# Reading a Helical Minibinder Against Gluconokinase

Let's open on a phenylalanine. It sits on a helix of a bacterial gluconokinase, large, flat and greasy, with a glutamate one helical turn further on. A binder that wants this patch has to satisfy both: grease for the ring, positive charge for the acid.

Our binder is a small helical protein, and we change it a residue or two at a time, always starting from the best design so far, which I'll call the parent. The structures are predicted, not measured, and so is every verdict on binding: a model's judgement of how convincing the interface looks.

The target, gluconokinase: MVMGVSGTGKTTVATELAARHGALFIEGDSLHPPANIAKMSAGIPLDDEDRWPWLEVLASLLAFHHDEEISSVLTCSALKRSYRDVLRGGLPQDSLFFVHLAAPFAVLRARMEARDHFMPASLLQSQFDALEPLGPDELGAVFDVSQPVEDVISQVLAAIGD

The starting binder: GKRRQRKLVAVVYPIVKNAAEPHPQEKNYSPELKAAANAEDEKLVAKVGPIIDEFMASEDTLASIGTFMDKVTAEVVKNAAKQVAIYEEFLRQQ

This is the structural model for those sequences.
């Protein structure tokens, strides 16, 4: 699972990890219901009730992959512990590794301002406010995306025992 | 085999169902917008059926599973873009 706030490069990192492992890649944001996409397009943060049907779908895919011994890399912001608990669902504690991509707010805001379709600072701030860091009992690690993507990927591979 | 393929189809059904869920404001759509929203959901269902049939006829491989998920996801994304555009038109009519 590749997680983090917007602008951390979740899709880029997840695509590269999947390619190197011969694993399936799933873009979790593609599976949002239309009402969620409309809300996000309007710059309005999703609440927990907006997320439950979406998180349940992602959890079902993860459970299927686990039960059928299929390797997969899935992207999801997964900012709150309660969301990560849904994604883990009935999986063994050690079966889902959270790759938390992180950078300081100012770094991500600057990167987004350099793009044609950057996110409003208020929406990025709301994601930082919502972020609950990985707990010590959660399998995963934090990776600094201020560095080149190739270095991030090398560190992730080392952490997952590749 | 066919058991794993059928399990994946069962997992995909909630994905399509969530994509076809009416927007909370759809009850307030004009008749034209409501018809457009329903037509897009019917297109989604009609497109996913052949994708499932093609998958069930294929060999059970990682490649065929990936292709199936990519095709389903692509149709879900197309539907979402259309439904968002319909909702944005609803807002303009307010």
């Amino acid at each position: 699972m590749v997680m983090g706030v917007s602008g951390t490069g979740k899709t880029t990192v997840a695509t590269e990890l999947a390619a190197r492992h011969g694993a399936l890649f799933i873009e979790g944001d593609s599976l949002h219901p239309p009402a969620n996409i409309a809300k996000m397009s309007a710059g309005i943060p999703l609440d927990d009730e907006d997320r439950w049907p979406w998180l349940e779908v992602l959890a079902s895919l993860l459970a299927f992959h686990h039960d059928e011994e299929i390797s997969s890399v899935l992207t999801c912001s997964a900012l709150k512990r309660s969301y990560r608990d849904v994604l883990r669902g009935g999986l063994p504690q050690d079966s889902l590794f959270f790759v938390h991509l992180a950078a300081p707010f100012a770094v991500l805001r600057a990167r987004m301002e350099a793009r044609d379709h950057f996110m409003p600072a208020s929406l990025l701030q709301s994601q930082f406010d919502a972020l609950e860091p990985l707990g010590p009992d959660e399998l995963g690690a934090v990776f600094d995306v201020s560095q080149p993507v190739e270095d991030v990927i090398s560190q992730v591979l080392a952490a997952i025992g590749d | 085999g066919k058991r794993r393929q059928r399990k994946l189809v069962a997992v995909v059904y909630p994905i399509v169902k969530n994509a076809a869920e009416p927007h909370p404001q759809e009850k307030n759509y004009s008749p034209e917008l409501k018809a457009a929203a329903n037509a897009e959901d019917e297109k989604l269902v009609a497109k996913v059926g052949p994708i499932i049939d093609e998958f069930m006829a294929s060999e059970d491989t990682l490649a065929s599973i990936g292709t199936f998920m990519d095709k389903v996801t692509a149709e879900v994304v197309k539907n979402a873009a259309k439904q968002v555009a319909i909702y944005e038109e609803f807002l303009r009519q307010q």

The phenylalanine is Phe64 and the acid is Glu68. In the starting design, the binder's helix 1 covers them with Arg4, Lys7, Leu8 and Val11, and continues along the target to Pro53. Helix 3 covers a second stretch, from the target's Leu24 through Ser30 and Pro34 to Ala38.

## Trial 1: Asn18→Tyr with Thr73→Ser

The first parent is the starting design. On helix 1, Asn18 uses its side chain to hydrogen-bond the backbone of the target's Pro53. On helix 3, Thr73 just grazes Ser30 and Leu31.

With Asn18→Tyr and Thr73→Ser introduced, the predicted affinity of the binder for the target falls sharply. The parent stays. The model finds no trustworthy placement for either new side chain, so there are no new contacts to read. Tyrosine is much bulkier than asparagine, and crowding is a plausible cause, but the serine came along too.

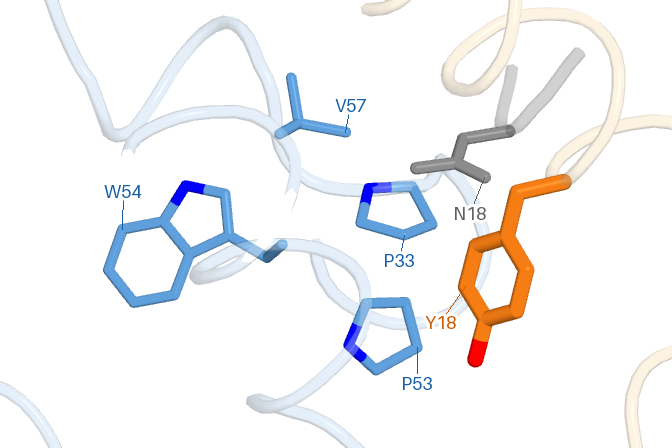
Asn18→Tyr near the target's Pro33, Pro53, Trp54 and Val57, with the old side chain in gray, the new one in orange and the target in blue. These views use one predicted model apiece and draw its polar contacts as dashes; only those that persist from model to model count as bonds in the text.

## Trial 2: Arg3→Ala

Arg3 is near the start of helix 1, and it has no lasting contact with the target.

For binding to the target, Arg3→Ala is predicted to be beneficial, and the mutant becomes the parent. Yet Ala3 has no lasting contact either. The contacts don't explain the gain, and I'd rather leave it there than invent a story.

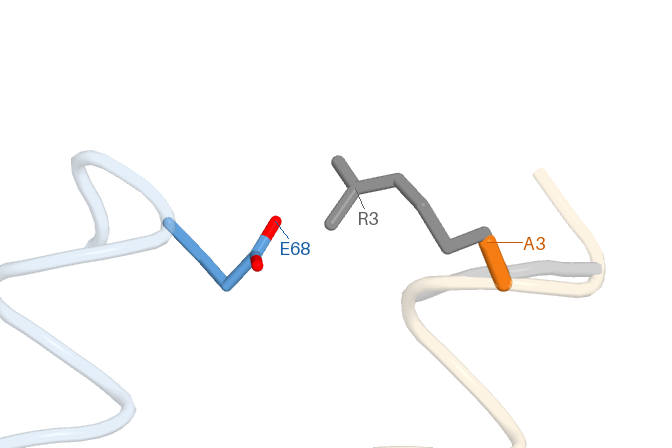
Arg3→Ala, with the target's Glu68 drawn.

## Trial 3: Arg4→Tyr with Leu62→Glu

Arg4, on helix 1, lies against the target's Phe64, Glu68 and Ile70. Leu62, on helix 3, rests on Leu24.

It is Arg4→Tyr and Leu62→Glu whose consequences for binding are reported here: predicted binding worsens by a wide margin, and the parent stays. Neither new residue has a reliable position. One likely factor is charge: the pair removes a positive group near Glu68 and puts a negative one beside greasy Leu24. Which change matters more, this trial can't say.

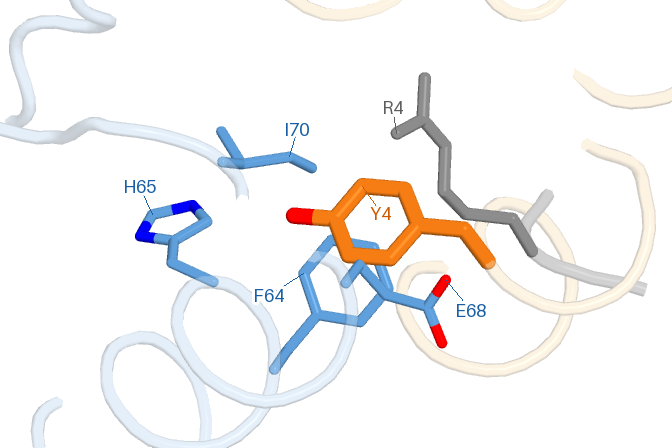
Arg4→Tyr, laid onto the earlier design's pose, with the target's Phe64, His65, Glu68 and Ile70.

## Trial 4: Thr73→Ile with Asn79→His

Both positions are on helix 3. Thr73 lightly touches Ser30 and Leu31, and Asn79 lightly touches Pro34.

Honestly, the Thr73→Ile, Asn79→His double mutant looks like an improvement, as far as prediction goes, and it becomes the parent. Ile73 now sits firmly against Ile26 and Leu31, while His79 meets Pro34 as lightly as before. Met69 gives up its contacts with Ile26 and Leu61. A greasy side chain among greasy neighbors is the likely benefit, though the histidine was never tested apart.

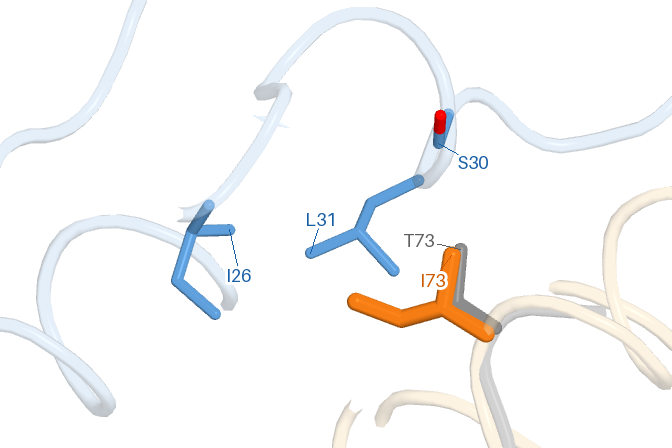
Thr73→Ile beside the target's Ile26, Ser30 and Leu31.

## Trial 5: Ala19→Leu with Leu62→Phe

Ala19, on helix 1, has a light touch on Pro34. Leu62 still rests on Leu24.

With Ala19→Leu and Leu62→Phe introduced, the affinity of the binder for the target is predicted to fall steeply. The parent stays. Locally, things look richer: Leu19 reaches Pro33, and Phe62 covers Gly22, Ala23 and Leu24. Elsewhere, Arg4 loses Phe64, Val11 loses Leu61 and Ile15 loses Leu31. Perhaps the added bulk costs helix 1 more than it brings in.

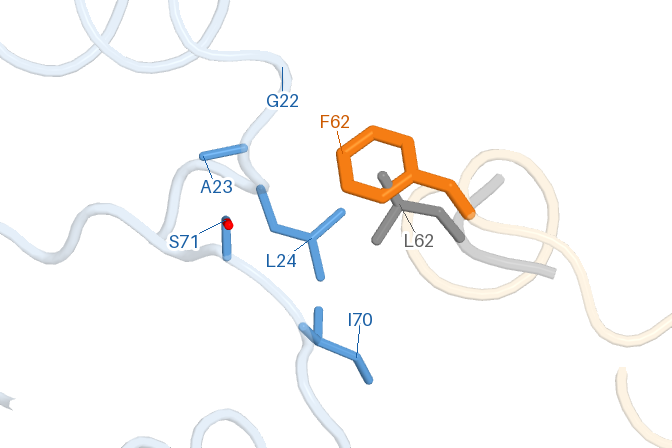
Leu62→Phe near the target's Gly22, Ala23, Leu24, Ile70 and Ser71.

## Trial 6: Lys7→Val

Lys7, on helix 1, does two jobs: it lies along Phe64 and forms a salt bridge with Glu68.

For binding to the target, Lys7→Val is predicted to be harmful, and the parent stays. Val7 keeps Phe64 but has no charge to offer Glu68. Met69 regains Leu61, and Ala80 loses Pro34. This mutation stands alone, so the lost salt bridge is a reasonable suspect.

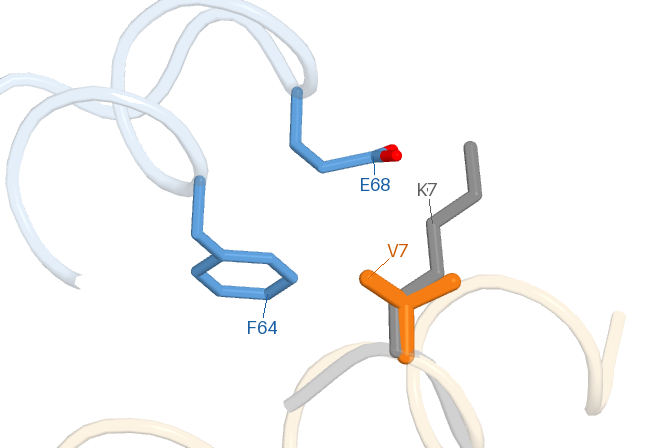
Lys7→Val facing the target's Phe64 and Glu68.

## Trial 7: Leu62→Lys with Val84→Phe

Here is Leu62 again, on Leu24. Val84, further along helix 3, nestles against Ile37 and Ala38.

It is Leu62→Lys and Val84→Phe whose consequences for binding are reported here: predicted binding worsens severely, and the parent stays. The model can't place either side chain with confidence. A charge facing Leu24 and a larger ring near Ala38 are both possible culprits, and the trial doesn't separate them.

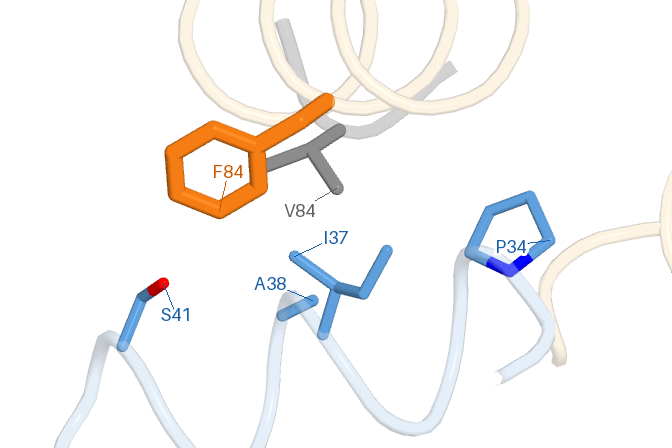
Val84→Phe near the target's Pro34, Ile37, Ala38 and Ser41.

## Trial 8: Ala19→Gly

Ala19 returns, this time alone, with its light touch on Pro34.

Honestly, the Ala19→Gly mutant looks like a big step backward in the predictions, and the parent stays. Gly19 touches Pro34 just as lightly, and Met69 even picks up Leu61, so the contacts don't account for the drop. Glycine does tend to loosen helices, which may be the hidden cost.

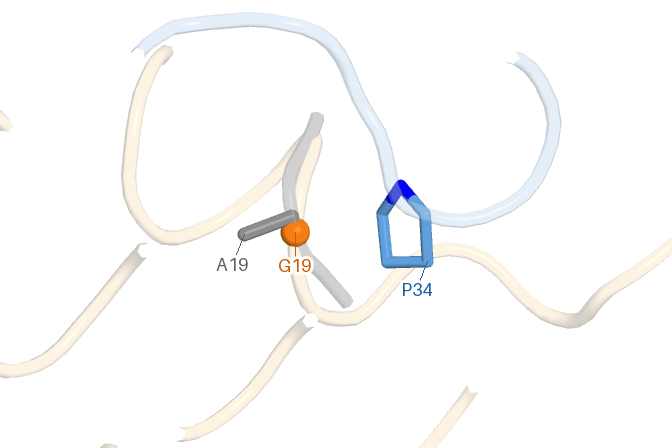
Ala19→Gly beside the target's Pro34.

## Trial 9: Leu62→Asn with Val77→Ile

Leu62 rests on Leu24, and Val77, also on helix 3, lies against Ser30.

With Leu62→Asn and Val77→Ile introduced, the predicted affinity of the binder for the target holds about steady. The parent stays. Asn62 only skims Leu24 and Ile70, Ile77 keeps Ser30, and Ala80 loses Pro34. Asparagine is polar but uncharged, which may be why it is tolerated here, unless the isoleucine is quietly compensating.

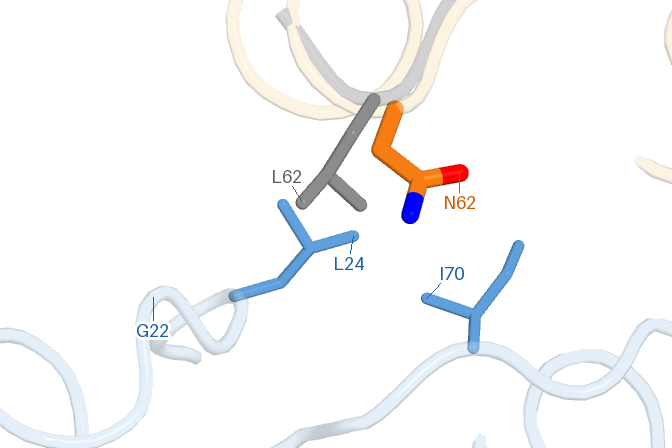
Leu62→Asn near the target's Gly22, Leu24 and Ile70.

## Trial 10: Arg4→Leu with Leu8→Asn

Arg4 spans Phe64, Glu68 and Ile70. Leu8, one turn along helix 1, rests on Phe64.

For binding to the target, Arg4→Leu with Leu8→Asn is predicted to be very harmful, and the parent stays. Leu4 finds no lasting partner, and Asn8 only grazes Phe64 and Glu68. Lys7 loses its salt bridge, and Ile15 lets go of Leu31 and Val57. Asn18 gains Pro33, Val57 and a hydrogen bond to the backbone of Leu31. Those gains seem not to repay the charge and grease lost around Phe64 and Glu68.

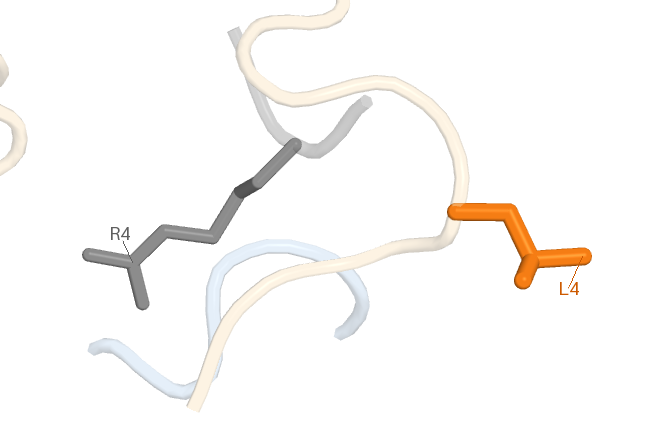
Arg4→Leu, with the old binder laid onto the new pose and no target residue close enough to be drawn.

## Trial 11: Arg4→Phe with Ala80→Phe

Arg4 has the same three partners. Ala80, on helix 3, sits against Pro34.

It is Arg4→Phe and Ala80→Phe whose consequences for binding are reported here: predicted binding worsens dramatically, and the parent stays. Neither phenylalanine gets a dependable position. At 4, the positive charge is gone; at 80, a tiny side chain becomes a large one. Either could be to blame.

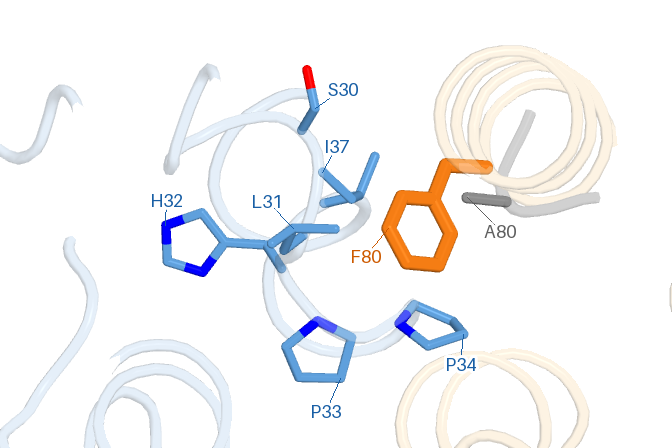
Ala80→Phe near the target's Ser30, Leu31, His32, Pro33, Pro34 and Ile37.

## Trial 12: Val11→Ala with Ala80→Pro

Val11, mid-helix 1, lies against Ser60 and Leu61. Ala80 keeps its place on Pro34.

Honestly, the Val11→Ala, Ala80→Pro double mutant looks like a major step backward by prediction, and the parent stays. No believable placement emerges for either residue. Proline commonly disrupts a helix, so it is a natural suspect, but the trimmed valine can't be cleared.

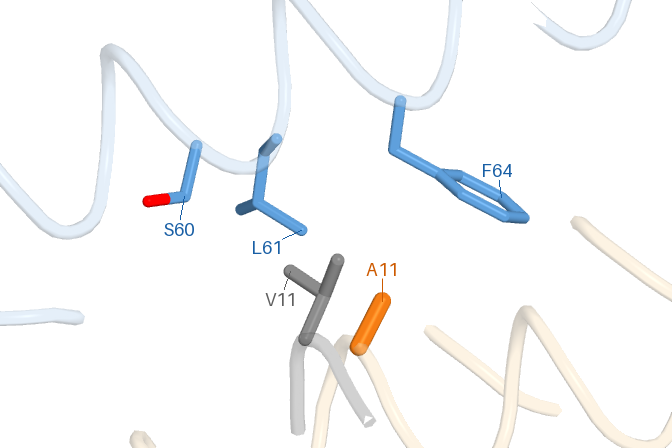
Val11→Ala beside the target's Ser60, Leu61 and Phe64.

## Trial 13: Pro14→Lys with Asn18→Leu

Both are on helix 1. Pro14 brushes Val57, and Asn18 has its hydrogen bond to the backbone of Pro53.

With Pro14→Lys and Asn18→Leu introduced, the affinity of the binder for the target is predicted to rise, and this design becomes the parent. Lys14 hydrogen-bonds Ser60. Leu18 trades its predecessor's hydrogen bond for a broad greasy contact with Pro33, Pro53, Trp54 and Val57. On helix 3, Val84 gains Pro34 while Ala80 loses it. Leucine suits that greasy pocket, but the two mutations share the credit.

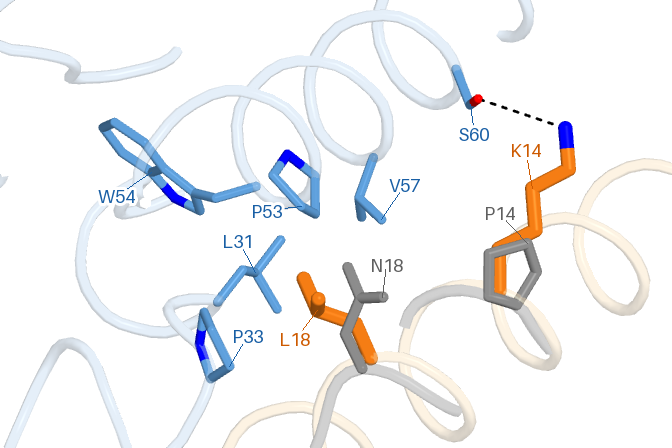
Asn18→Leu and Pro14→Lys among the target's Leu31, Pro33, Pro53, Trp54, Val57 and Ser60.

## Trial 14: Val76→Ile with Ala80→Ser

On helix 3, Val76 skims Ser30, and Ala80 now has only a faint touch on Pro34 and Ile37.

For binding to the target, Val76→Ile with Ala80→Ser is predicted to be inconsequential, and the parent stays. Ile76 still skims Ser30, and Ser80 settles more closely on Pro34. Both changes in size are small, which fits the small effect.

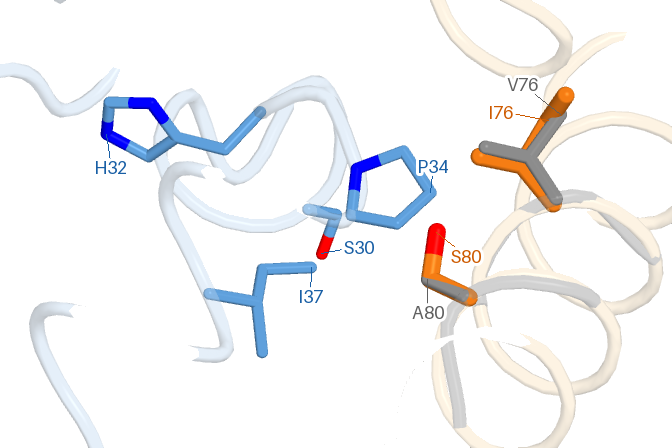
Ala80→Ser and Val76→Ile near the target's Ser30, His32, Pro34 and Ile37.

## Trial 15: Leu18→Arg with Met69→Val

Leu18 covers Pro33, Pro53, Trp54 and Val57. Met69, on helix 3, rests on Leu61.

It is Leu18→Arg and Met69→Val whose consequences for binding are reported here: predicted binding worsens, and the parent stays. Arg18 keeps Pro53 and Val57 and forms a salt bridge with Glu56, but loses Pro33 and Trp54. Val69 has no lasting contact, while Ala80 regains Pro34. The new charge pair probably doesn't repay the greasy contact given up.

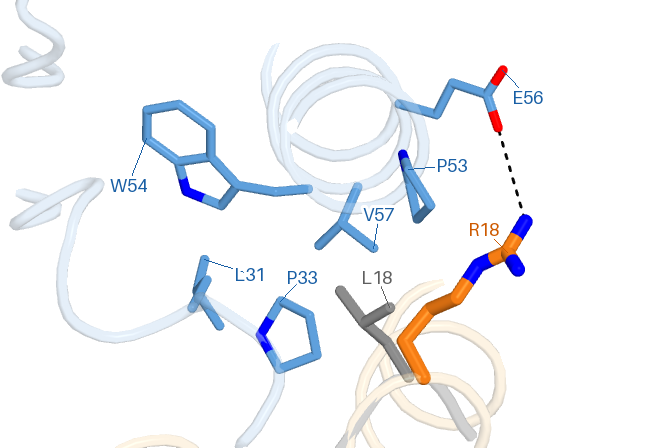
Leu18→Arg near the target's Leu31, Pro33, Pro53, Trp54, Glu56 and Val57.

## The design we end with

The best design overall is the parent from Trial 13. It carries Arg3→Ala, Pro14→Lys, Asn18→Leu, Thr73→Ile and Asn79→His, and is predicted to bind far better than the starting design.

The final binder: GKARQRKLVAVVYKIVKLAAEPHPQEKNYSPELKAAANAEDEKLVAKVGPIIDEFMASEDTLASIGTFMDKVIAEVVKHAAKQVAIYEEFLRQQ

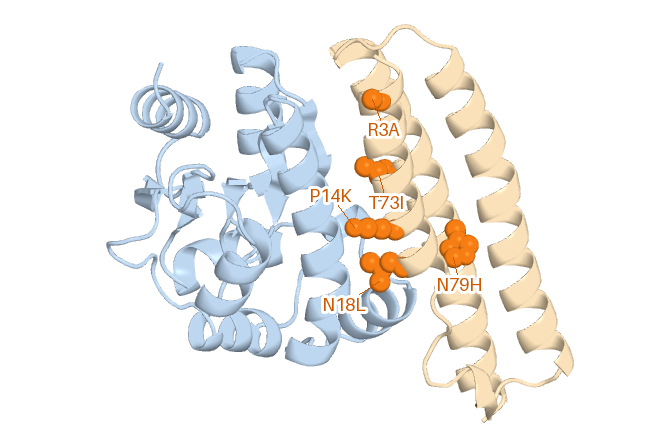
The whole final complex, target in pale blue and binder in pale orange, with the side chains that differ from the start as orange spheres.

## What this target wants from a binder

Around Phe64 and Glu68, the predictions favor positive charge alongside grease. Keep Lys7, whose replacement by valine was costly on its own. Keep Arg4 too: tyrosine, leucine and phenylalanine all came with heavy losses, though always beside a second mutation. Leu8 and Val11 look worth keeping, with the same caveat.

Near Pro33, Pro53, Trp54 and Val57, position 18 seems to want a mid-sized greasy residue. Leucine did well there, while tyrosine and arginine did not, each in a pair. Lysine at 14 is a promising partner through Ser60.

On helix 3, isoleucine at 73 suits Ile26 and Leu31. Position 80 appears to want something small: serine passed, while phenylalanine and proline appeared in failing pairs. Position 62 tolerated asparagine, but charged residues and phenylalanine came with large losses. Valine at 84 fits beside Ala38, and its one larger replacement failed in company.

Finally, avoid glycine at 19, and don't expect contacts to explain everything: alanine at 3 helped without touching the target at all.